# A Nanobody on a Histidine Kinase: Reading an Interface One Edit at a Time

We started with two sequences, the target first and then the nanobody that every later version grew from.

Target, a sensor histidine kinase from Chitinophagaceae: MHPQKGNVLVKTDICYLIEEMIVRYSSVVEEKKIILSLSCPLNTHWIVAESATLNEVFEILLKNMLDLSNEAEVIELSIIPGDLFLTVDFLNRSRSVGAEQLHAFFTDSANMYHTSLYKASELAIHALAGEIMYGSSEETGTFFRLKIKES

Starting nanobody: QVQLQESGGGLVQAGGSLRLSCAASGSIFNILFMGWYRQAPGKEREFVAGILNEVRLLYADSVKGRFTISRDNAKNTVYLQMNSLKPEDTAVYYCAVFKYERTGGRLTLYSSDQYWGQGTQVTVSS

Backbone model:
């Protein structure tokens, strides 16, 4: 039995992954004049997971947060290690899309998978042994909170 | 604040090679990224290759094994060696430098900290 291509578990530094995603999406950041603010742990923190899965989930979350944001808004990215779960926050304090609409983006699957956010939630649960929490209100803005099981 | 001078583009047959260069001058400190993007007609600008945090070499999947990024620190210049070129590589190639600001342990990237060259055309004929 040999491992399948694209499903190799590797040690991944989550801050490095996010920096790479910022580079990949820099044209959108420039076009919208978005301000990105990244907070990483002082010490390197690794997680063992499928590289392709981590990339896909992070790309979906970053792309959707960028799409929801308007010119000159701030997106705060924070990586917070914990005992059982690593937490990655995507936050725009100044943008609200409303809780009901955001919930629909994460849960509407009438034709299996229609929105990328639904796919990201499914991947977090089934491939990362975690979940994505989310919320949106005028008081707090919009956030995605990815929890990934520590290896 | 940062000026970028690109060179090395041109017309080449499929299978051929080109080498792009980008020299940076001005306020060249606190560099998060220096590298290359490309934009084909009717497509969005996409990442090609570059150097992240002065040490990490990054490549788009579509160019891995064919393109090589390198740097001459004394000249603040990055080079993109493009081998085994395909018609799909035809695009305007842009040099980019992203600076960052650090406050209280957070790294912030403003859109005004992103510097882009004027672009150089690369055309790969069948």
């Amino acid at each position: 039995m040999h491992p399948q291509k694209g499903n190799v578990l590797v040690k991944t530094d989550i801050c490095y992954l996010i920096e790479e995603m910022i580079v990949r999406y820099s044209s959108v950041v420039e076009e919208k004049k978005i301000i990105l603010s990244l907070s990483c742990p002082l010490n390197t923190h690794w997680i063992v997971a499928e590289s392709a899965t981590l990339n896909e989930v992070f790309e979906i979350l970053l792309k959707n947060m960028l799409d929801l944001s308007n010119e000159a808004e701030v997106i705060e990215l924070s990586i917070i290690p914990g005992d059982l779960f690593l937490t990655v926050d995507f936050l725009n304090r100044s943008r609200s899309v409303g809780a009901e609409q955001l919930h629909a983006f994460f849960t509407d699957s009438a034709n299996m998978y229609h929105t990328s956010l639904y796919k990201a939630s499914e991947l977090a649960i089934h491939a990362l042994a975690g979940e994505i929490m989310y919320g949106s209100s005028e008081e707090t803005g919009t956030f995605f909170r990815l929890k990934i099981k520590e290896s | 604040q940062v000026q970028l001078q690109e060179s090395g583009g041109g017309l080449v047959q499929a299978g051929g090679s080109l080498r792009l260069s980008c020299a940076a001058s001005g306020s060249i400190f606190n560099i998060l990224f220096m590298g290359w993007y490309r934009q084909a007609p009717g497509k969005e600008r996409e990442f090609v290759a570059g150097i992240l945090n002065e040490v990490r070499l990054l490549y788009a999947d579509s160019v891995k094994g064919r393109f090589t990024i390198s740097r001459d620190n004394a000249k603040n210049t990055v080079y993109l060696q493009m081998n085994s070129l395909k018609p799909e590589d035809t695009a305007v190639y842009y040099c980019a430098v992203f600076k960052y600001e650090r406050t209280g342990g957070r790294l912030t990237l403003y859109s005004s900290d992103q510097y882009w060259g004027q672009g150089t055309q690369v055309t790969v004929s069948s």

Numbering was sequential along each chain, so the nanobody positions did not follow an antibody scheme. Sensor histidine kinases are signalling proteins that bacteria use to respond to their surroundings; the target chain here may be only one domain of such a protein.

The site had two characters. One was a helical face, with Tyr16, Glu19, Glu20, Ile22, Val23, Arg24, Ser26, Ser27 and Glu30, where acids sat among greasy side chains. The other was a strand running from Ile35 to Ser39, with Glu76, Leu77 and Ser78 on a second strand and Lys33 and Ile34 in the loop before the first.

The starting nanobody met the helix with Phe33, Tyr37 and Phe47 around the target's Val23, and with Arg56 paired to Glu19 and Glu20. Its long CDR3 ran along the strand, where Leu107 and Leu109 made backbone hydrogen bonds to the target's Leu38 and Leu36.

A model computed all the structures and all the effects on binding described here; none of them was measured in a laboratory.

## Design 1: Arg106→Val / Thr108→Phe

Both edits fell in CDR3. Arg106 hydrogen-bonded to the target's Ser37 and lay against Ser39, while Thr108 made only faint contact with Ile35, Leu36 and Ser37. Would two greasier side chains suit the strand better?

Predicted affinity was essentially unchanged, so the starting nanobody remained the current lead. Val106 and Phe108 both settled against Ser37. Perhaps the new nonpolar contact roughly paid for the lost hydrogen bond, though the pair cannot be separated.

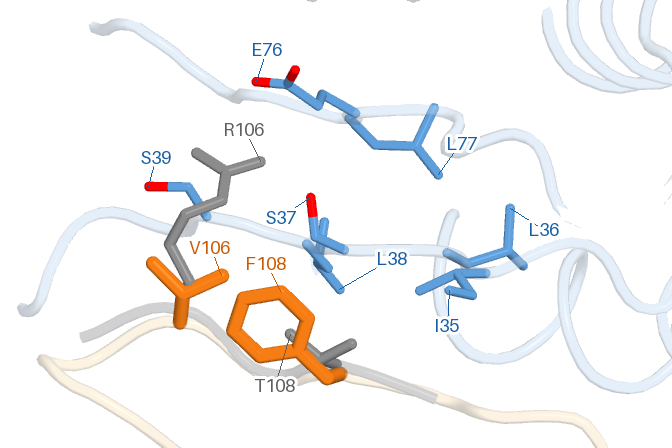
Close-up of Arg106→Val / Thr108→Phe near the target's Ile35 to Ser39, Glu76 and Leu77, with the old side chains in gray, the new ones in orange and the target's residues in blue. These views use one predicted model apiece and draw its polar contacts as dashes; the text follows the consensus of the predictions, so the two can differ.

## Design 2: Tyr59→Ser / Tyr110→Ile

Next came one edit in CDR2 and one in CDR3. Tyr59 brushed the target's Arg24, and Tyr110 rested against Ile35.

The pair was predicted to bind about as well as the current lead, which stayed in place. Ser59 held no lasting contact, while Ile110 still covered Ile35. A likely reason is that Ile35 accepts either an aromatic or an aliphatic neighbor, and that Tyr59 had little to lose.

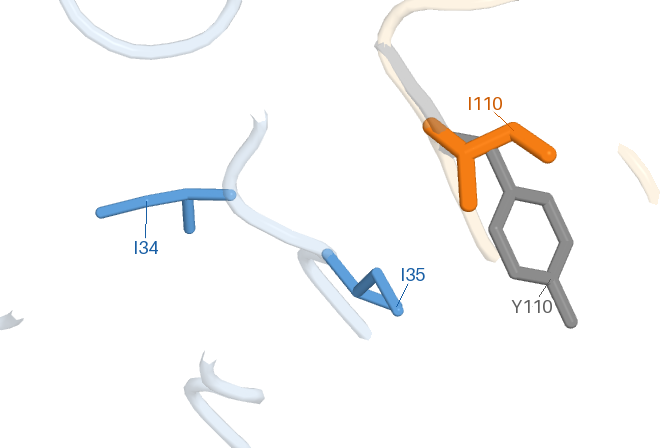
Close-up of Tyr110→Ile beside the target's Ile34 and Ile35.

## Design 3: Arg106→Ser

Here Arg106 was edited alone, trading a long charged side chain for a very short polar one. The arginine's contacts were those with Ser37 and Ser39 on the target.

Predicted affinity again barely moved, and the lead was kept. Ser106 hydrogen-bonded to Ser39, while Trp116, some way off, lost its contact with the target's Glu30. One polar contact had replaced another, which may be why the change cost so little.

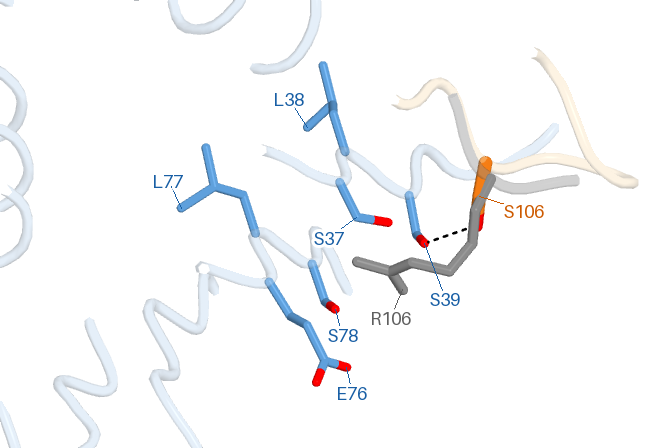
Close-up of Arg106→Ser near the target's Ser37, Leu38, Ser39, Glu76, Leu77 and Ser78.

## Design 4: Phe33→Tyr

The talk moved to CDR1, where Phe33 sat against the target's Val23. The edit added a single hydroxyl to the ring.

No meaningful change in binding was predicted, and the current lead stood. Tyr33 kept the contact with Val23, and Arg56 gained some contact with Glu20. The aromatic ring was probably what mattered to Val23, and both residues have one.

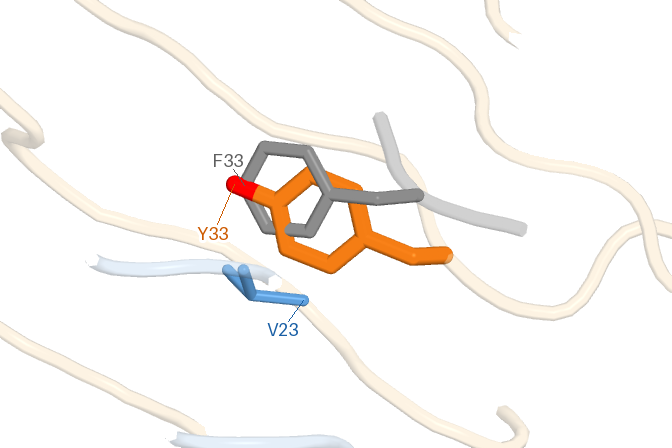
Close-up of Phe33→Tyr beside the target's Val23.

## Design 5: Arg106→Ile

Back at position 106, the arginine that reached Ser37 and Ser39 gave way to a branched, uncharged side chain.

This design, too, came out level with the lead in predicted affinity, and was not carried forward. Ile106 still lay against Ser39 but had no hydrogen bond to Ser37. In this pose, that bond seemed to be worth little.

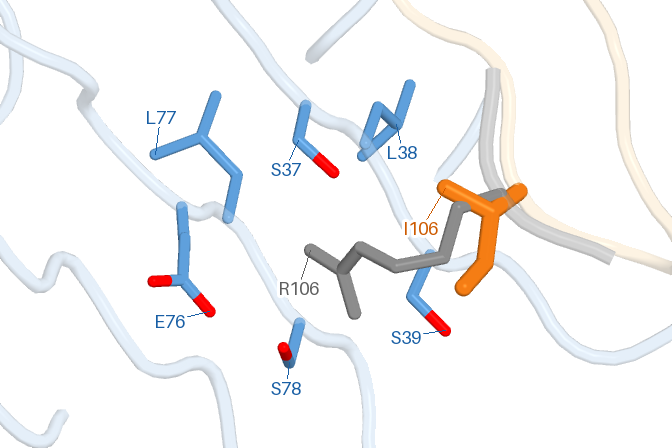
Close-up of Arg106→Ile near the target's Ser37, Leu38, Ser39, Glu76, Leu77 and Ser78.

## Design 6: Leu109→Pro

Leu109 met the target through its backbone, which hydrogen-bonded to the backbone of Leu36. The edit put a proline there.

This one was predicted to weaken binding, so the lead did not change. The bond to Leu36 was gone, and Pro109 made only slight contact with Ser37. Proline's ring restricts the backbone and suits strand-like pairing poorly, which probably explains the loss.

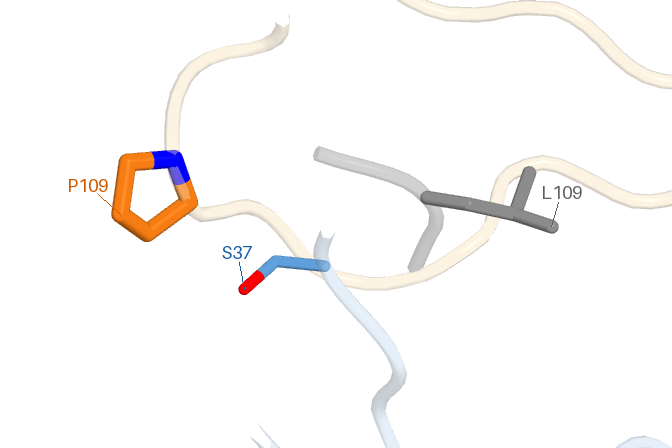
Close-up of Leu109→Pro near the target's Ser37, with the old binder laid onto the new pose.

## Design 7: Leu32→Phe

Leu32, in CDR1, had no steady contact with the target, although the helix ran close by. The edit exchanged it for a larger, aromatic side chain.

Predicted affinity was much higher, and this design became the current lead. Phe32 reached the target's Glu19 and Ile22. Elsewhere, Leu58 came to rest against Val23, and Leu109 against Leu36. The likely reason is size: a phenylalanine could cover greasy helix surface that the leucine had left alone.

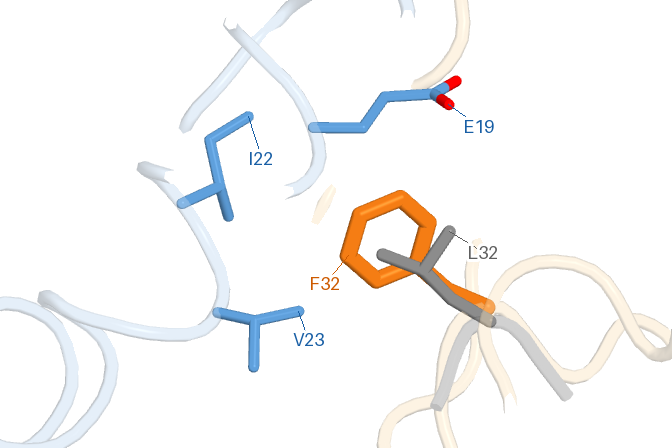
Close-up of Leu32→Phe near the target's Glu19, Ile22 and Val23.

## Design 8: Phe33→Thr

With Phe32 in place, its neighbor was edited next. Phe33 still sat against the target's Val23, and threonine is smaller and more polar.

The model predicted far weaker binding, and the lead was retained. Thr33 hydrogen-bonded to Glu19, but the whole pose shifted: Phe32 lost both Glu19 and Ile22, and Leu58 lost Val23. New contacts from Leu58 to Arg24 and from Arg106 to Ser39 did not make up for it. Threonine was probably too small and polar to fill the aromatic ring's place against Val23.

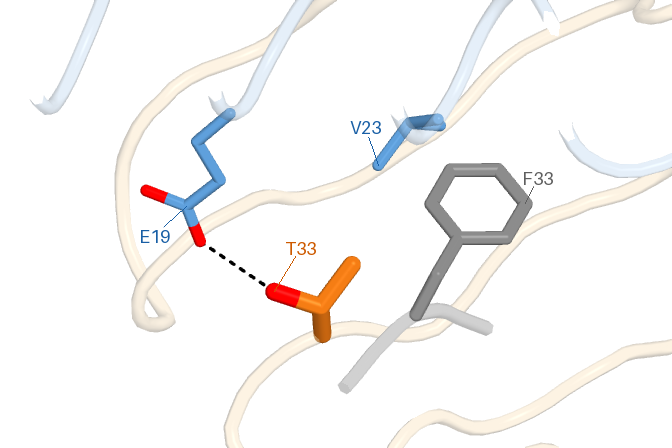
Close-up of Phe33→Thr near the target's Glu19 and Val23.

## Design 9: Arg106→Asp / Ser111→Ala

In the current lead, Arg106 was busier than it had been at the start. It hydrogen-bonded to the side chains of Ser37 and Ser78 and to the backbone of Ser37 and Leu77, and it lay against Ser37 and Ser39. Ser111 touched Lys33. The edits reversed the charge at 106 and trimmed 111.

Predicted affinity was lower, and the lead held. Asp106 kept only Ser39, while Ala111 still touched Lys33. The shorter, acidic side chain probably could not span the arginine's network, but with two edits made together that remains a suspicion.

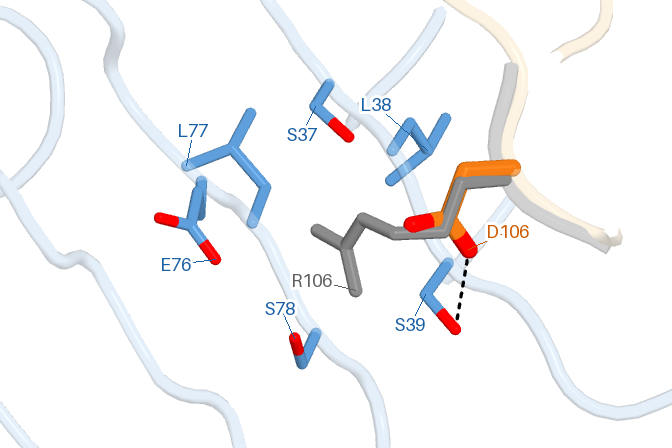
Close-up of Arg106→Asp near the target's Ser37, Leu38, Ser39, Glu76, Leu77 and Ser78.

## Design 10: Arg106→Trp

The same well-connected arginine was now exchanged for the bulkiest side chain of all.

The result was a prediction of weaker binding, and the edit was dropped. Trp106 lay against Ser39, Cys40 and Pro41, and the pose shifted with it. Leu107 lost its backbone bond to Leu38, and Phe32 lost Ile22, although Gly105 gained a backbone bond to Leu42. A broad, uncharged ring probably could not stand in for arginine's several hydrogen bonds.

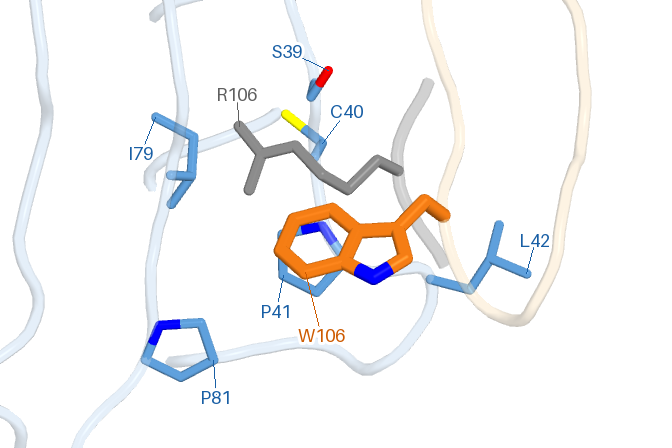
Close-up of Arg106→Trp near the target's Ser39, Cys40, Pro41, Leu42, Ile79 and Pro81, with the old binder laid onto the new pose.

## Design 11: Phe33→Tyr

This edit had been seen before, but now Phe32 was its neighbor. As before, Phe33 lay against the target's Val23.

This time predicted affinity was lower, and the lead stayed. Tyr33 kept Val23, yet the pose moved: Phe32 lost Ile22, Asn53 lost its hydrogen bond to Glu19, and Leu58 lost Val23. The extra hydroxyl may have been harder to accommodate beside Phe32.

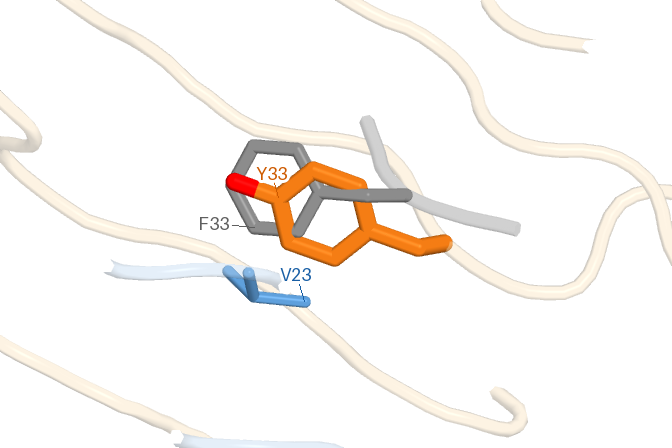
Close-up of Phe33→Tyr beside the target's Val23, in the nanobody that carries Phe32.

## Design 12: Arg56→Phe / Tyr110→Gln

Arg56, in CDR2, formed salt bridges with the target's Glu19 and Glu20, hydrogen-bonded to the backbone of Tyr16 and lay against that residue's side chain. Tyr110 rested on Ile35. The edits removed a charge from one spot and an aromatic ring from the other.

Binding was predicted to weaken severely, so the lead went on unaltered. Phe56 kept Tyr16 but had no partner for the two acids, and Gln110 moved to Ser37. Arg106 also lost its bonds to the backbone of Ser37 and Leu77. The missing positive charge is the likelier culprit, though the pair was never split.

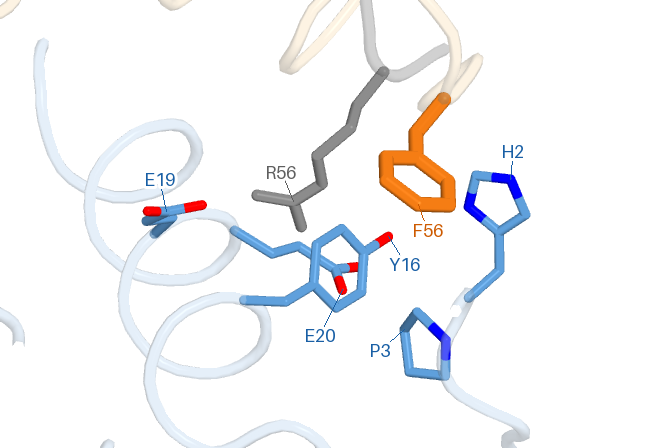
Close-up of Arg56→Phe near the target's His2, Pro3, Tyr16, Glu19 and Glu20.

## Design 13: Thr108→Asn

Thr108 still made only faint contact with Ile35, Leu36 and Ser37. Asparagine offered a slightly longer, more polar side chain.

Predicted affinity held steady, and so did the lead. Asn108 hydrogen-bonded to Ser39, while Leu58 lost its contact with Val23. The small gain and the small loss may have cancelled out.

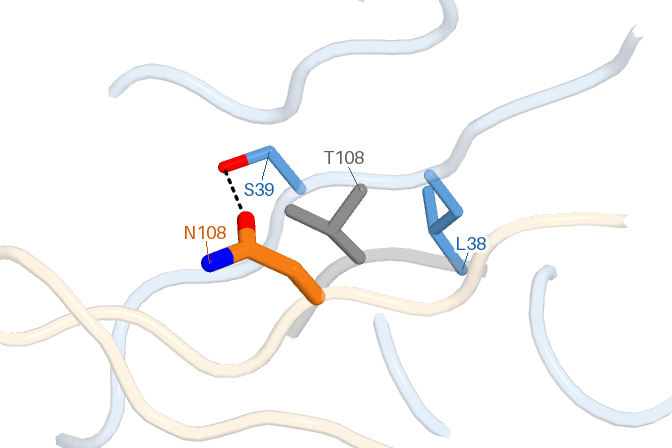
Close-up of Thr108→Asn near the target's Leu38 and Ser39, with the old binder laid onto the new pose.

## Design 14: Ser111→Pro / Gln114→His

Two edits came together near the end of CDR3. Ser111 touched the target's Lys33, and Gln114 only grazed Ser26, Val29 and Glu30.

The pair was predicted to strengthen binding, and it became the current lead. Pro111 covered Ile34 and Ile35 as well as Lys33, and His114 hydrogen-bonded to Glu30. Proline's nonpolar surface suits the isoleucines, and histidine can pair with an acid, but nothing here shows which edit did more.

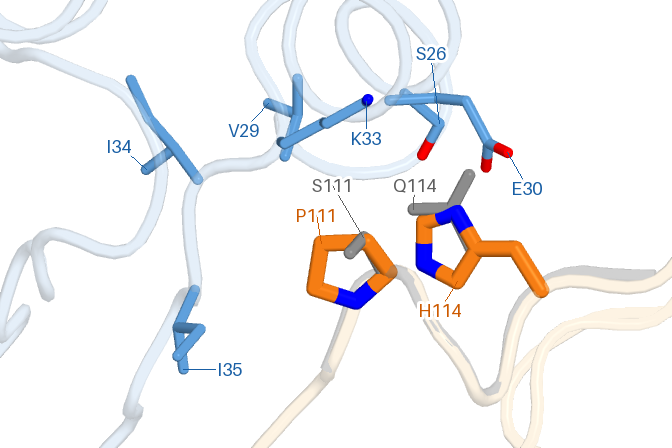
Close-up of Ser111→Pro / Gln114→His near the target's Ser26, Val29, Glu30, Lys33, Ile34 and Ile35.

## Design 15: Leu58→Gln

Leu58, in CDR2, lay against the target's Glu20 and Val23. The edit kept a similar length but made the side chain polar.

The predicted change was negligible, and the lead was kept. Gln58 stayed beside Glu20 and gave up Val23. A polar side chain is at home next to an acid, which may have offset the lost greasy contact.

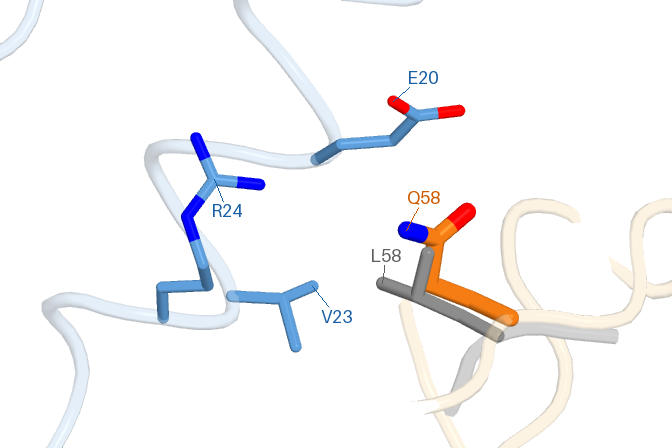
Close-up of Leu58→Gln near the target's Glu20, Val23 and Arg24.

## Design 16: Leu109→Trp

Last came Leu109, whose backbone bond to Leu36 had been its main tie to the target. Tryptophan kept a normal backbone and added a large ring.

Predicted affinity stayed where it was, and the lead did not change. Trp109 kept the backbone bond and spread over Ile22, Leu36 and Leu38. The contacts do not explain why so much added surface brought no predicted gain.

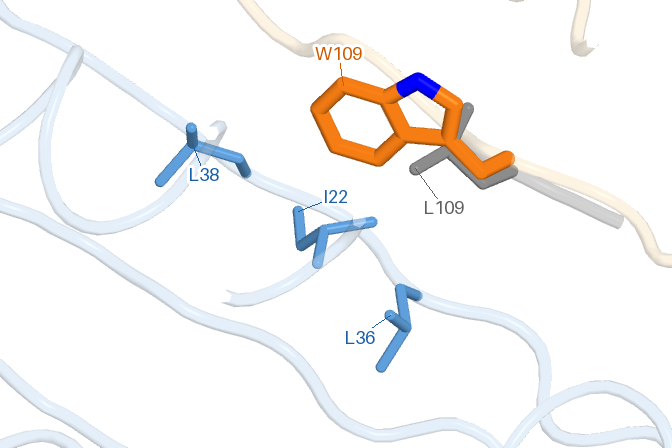
Close-up of Leu109→Trp near the target's Ile22, Leu36 and Leu38.

## The best design

The overall best was the nanobody from Design 14, which carried Leu32→Phe, Ser111→Pro and Gln114→His. Its predicted affinity was much higher than that of the starting nanobody.

Final nanobody: QVQLQESGGGLVQAGGSLRLSCAASGSIFNIFFMGWYRQAPGKEREFVAGILNEVRLLYADSVKGRFTISRDNAKNTVYLQMNSLKPEDTAVYYCAVFKYERTGGRLTLYPSDHYWGQGTQVTVSS

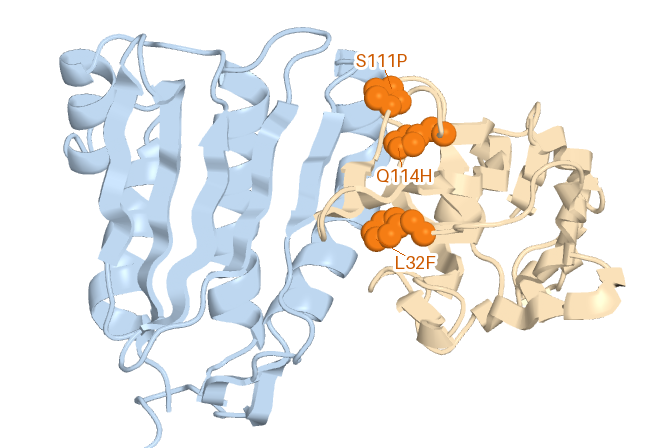
The whole final complex, with the target in pale blue, the binder in pale orange and the side chains that differ from the start shown as orange spheres.

## What this target wants from a binder

On the helix, the predictions favored two neighboring aromatics. Phenylalanine at 32 gave the largest gain, covering Glu19 and Ile22. Phenylalanine at 33 suited Val23; tyrosine there was tolerated at first but not once Phe32 was present, and threonine was much worse. Arg56 looked valuable for answering Glu19 and Glu20, although its loss was tested only alongside a change at 110.

Along the strand, position 109 needed a backbone free to pair with Leu36. Leucine and tryptophan both allowed that, and proline did not. Arginine at 106 was replaceable in the starting pose, but it looked better kept once Phe32 was in place: tryptophan was worse, and so was aspartate, though aspartate came with a second edit.

At the end of CDR3, proline at 111 and histidine at 114 were favored as a pair, against Lys33, Ile34, Ile35 and Glu30. Positions 58 and 108 tolerated the changes tried, so they offered room to adjust other properties.

The predictions therefore favor aromatic rings for the greasy helix patch, positive charge for its acids and an unbroken backbone along the strand. They advise against small polar residues at 33 and proline at 109.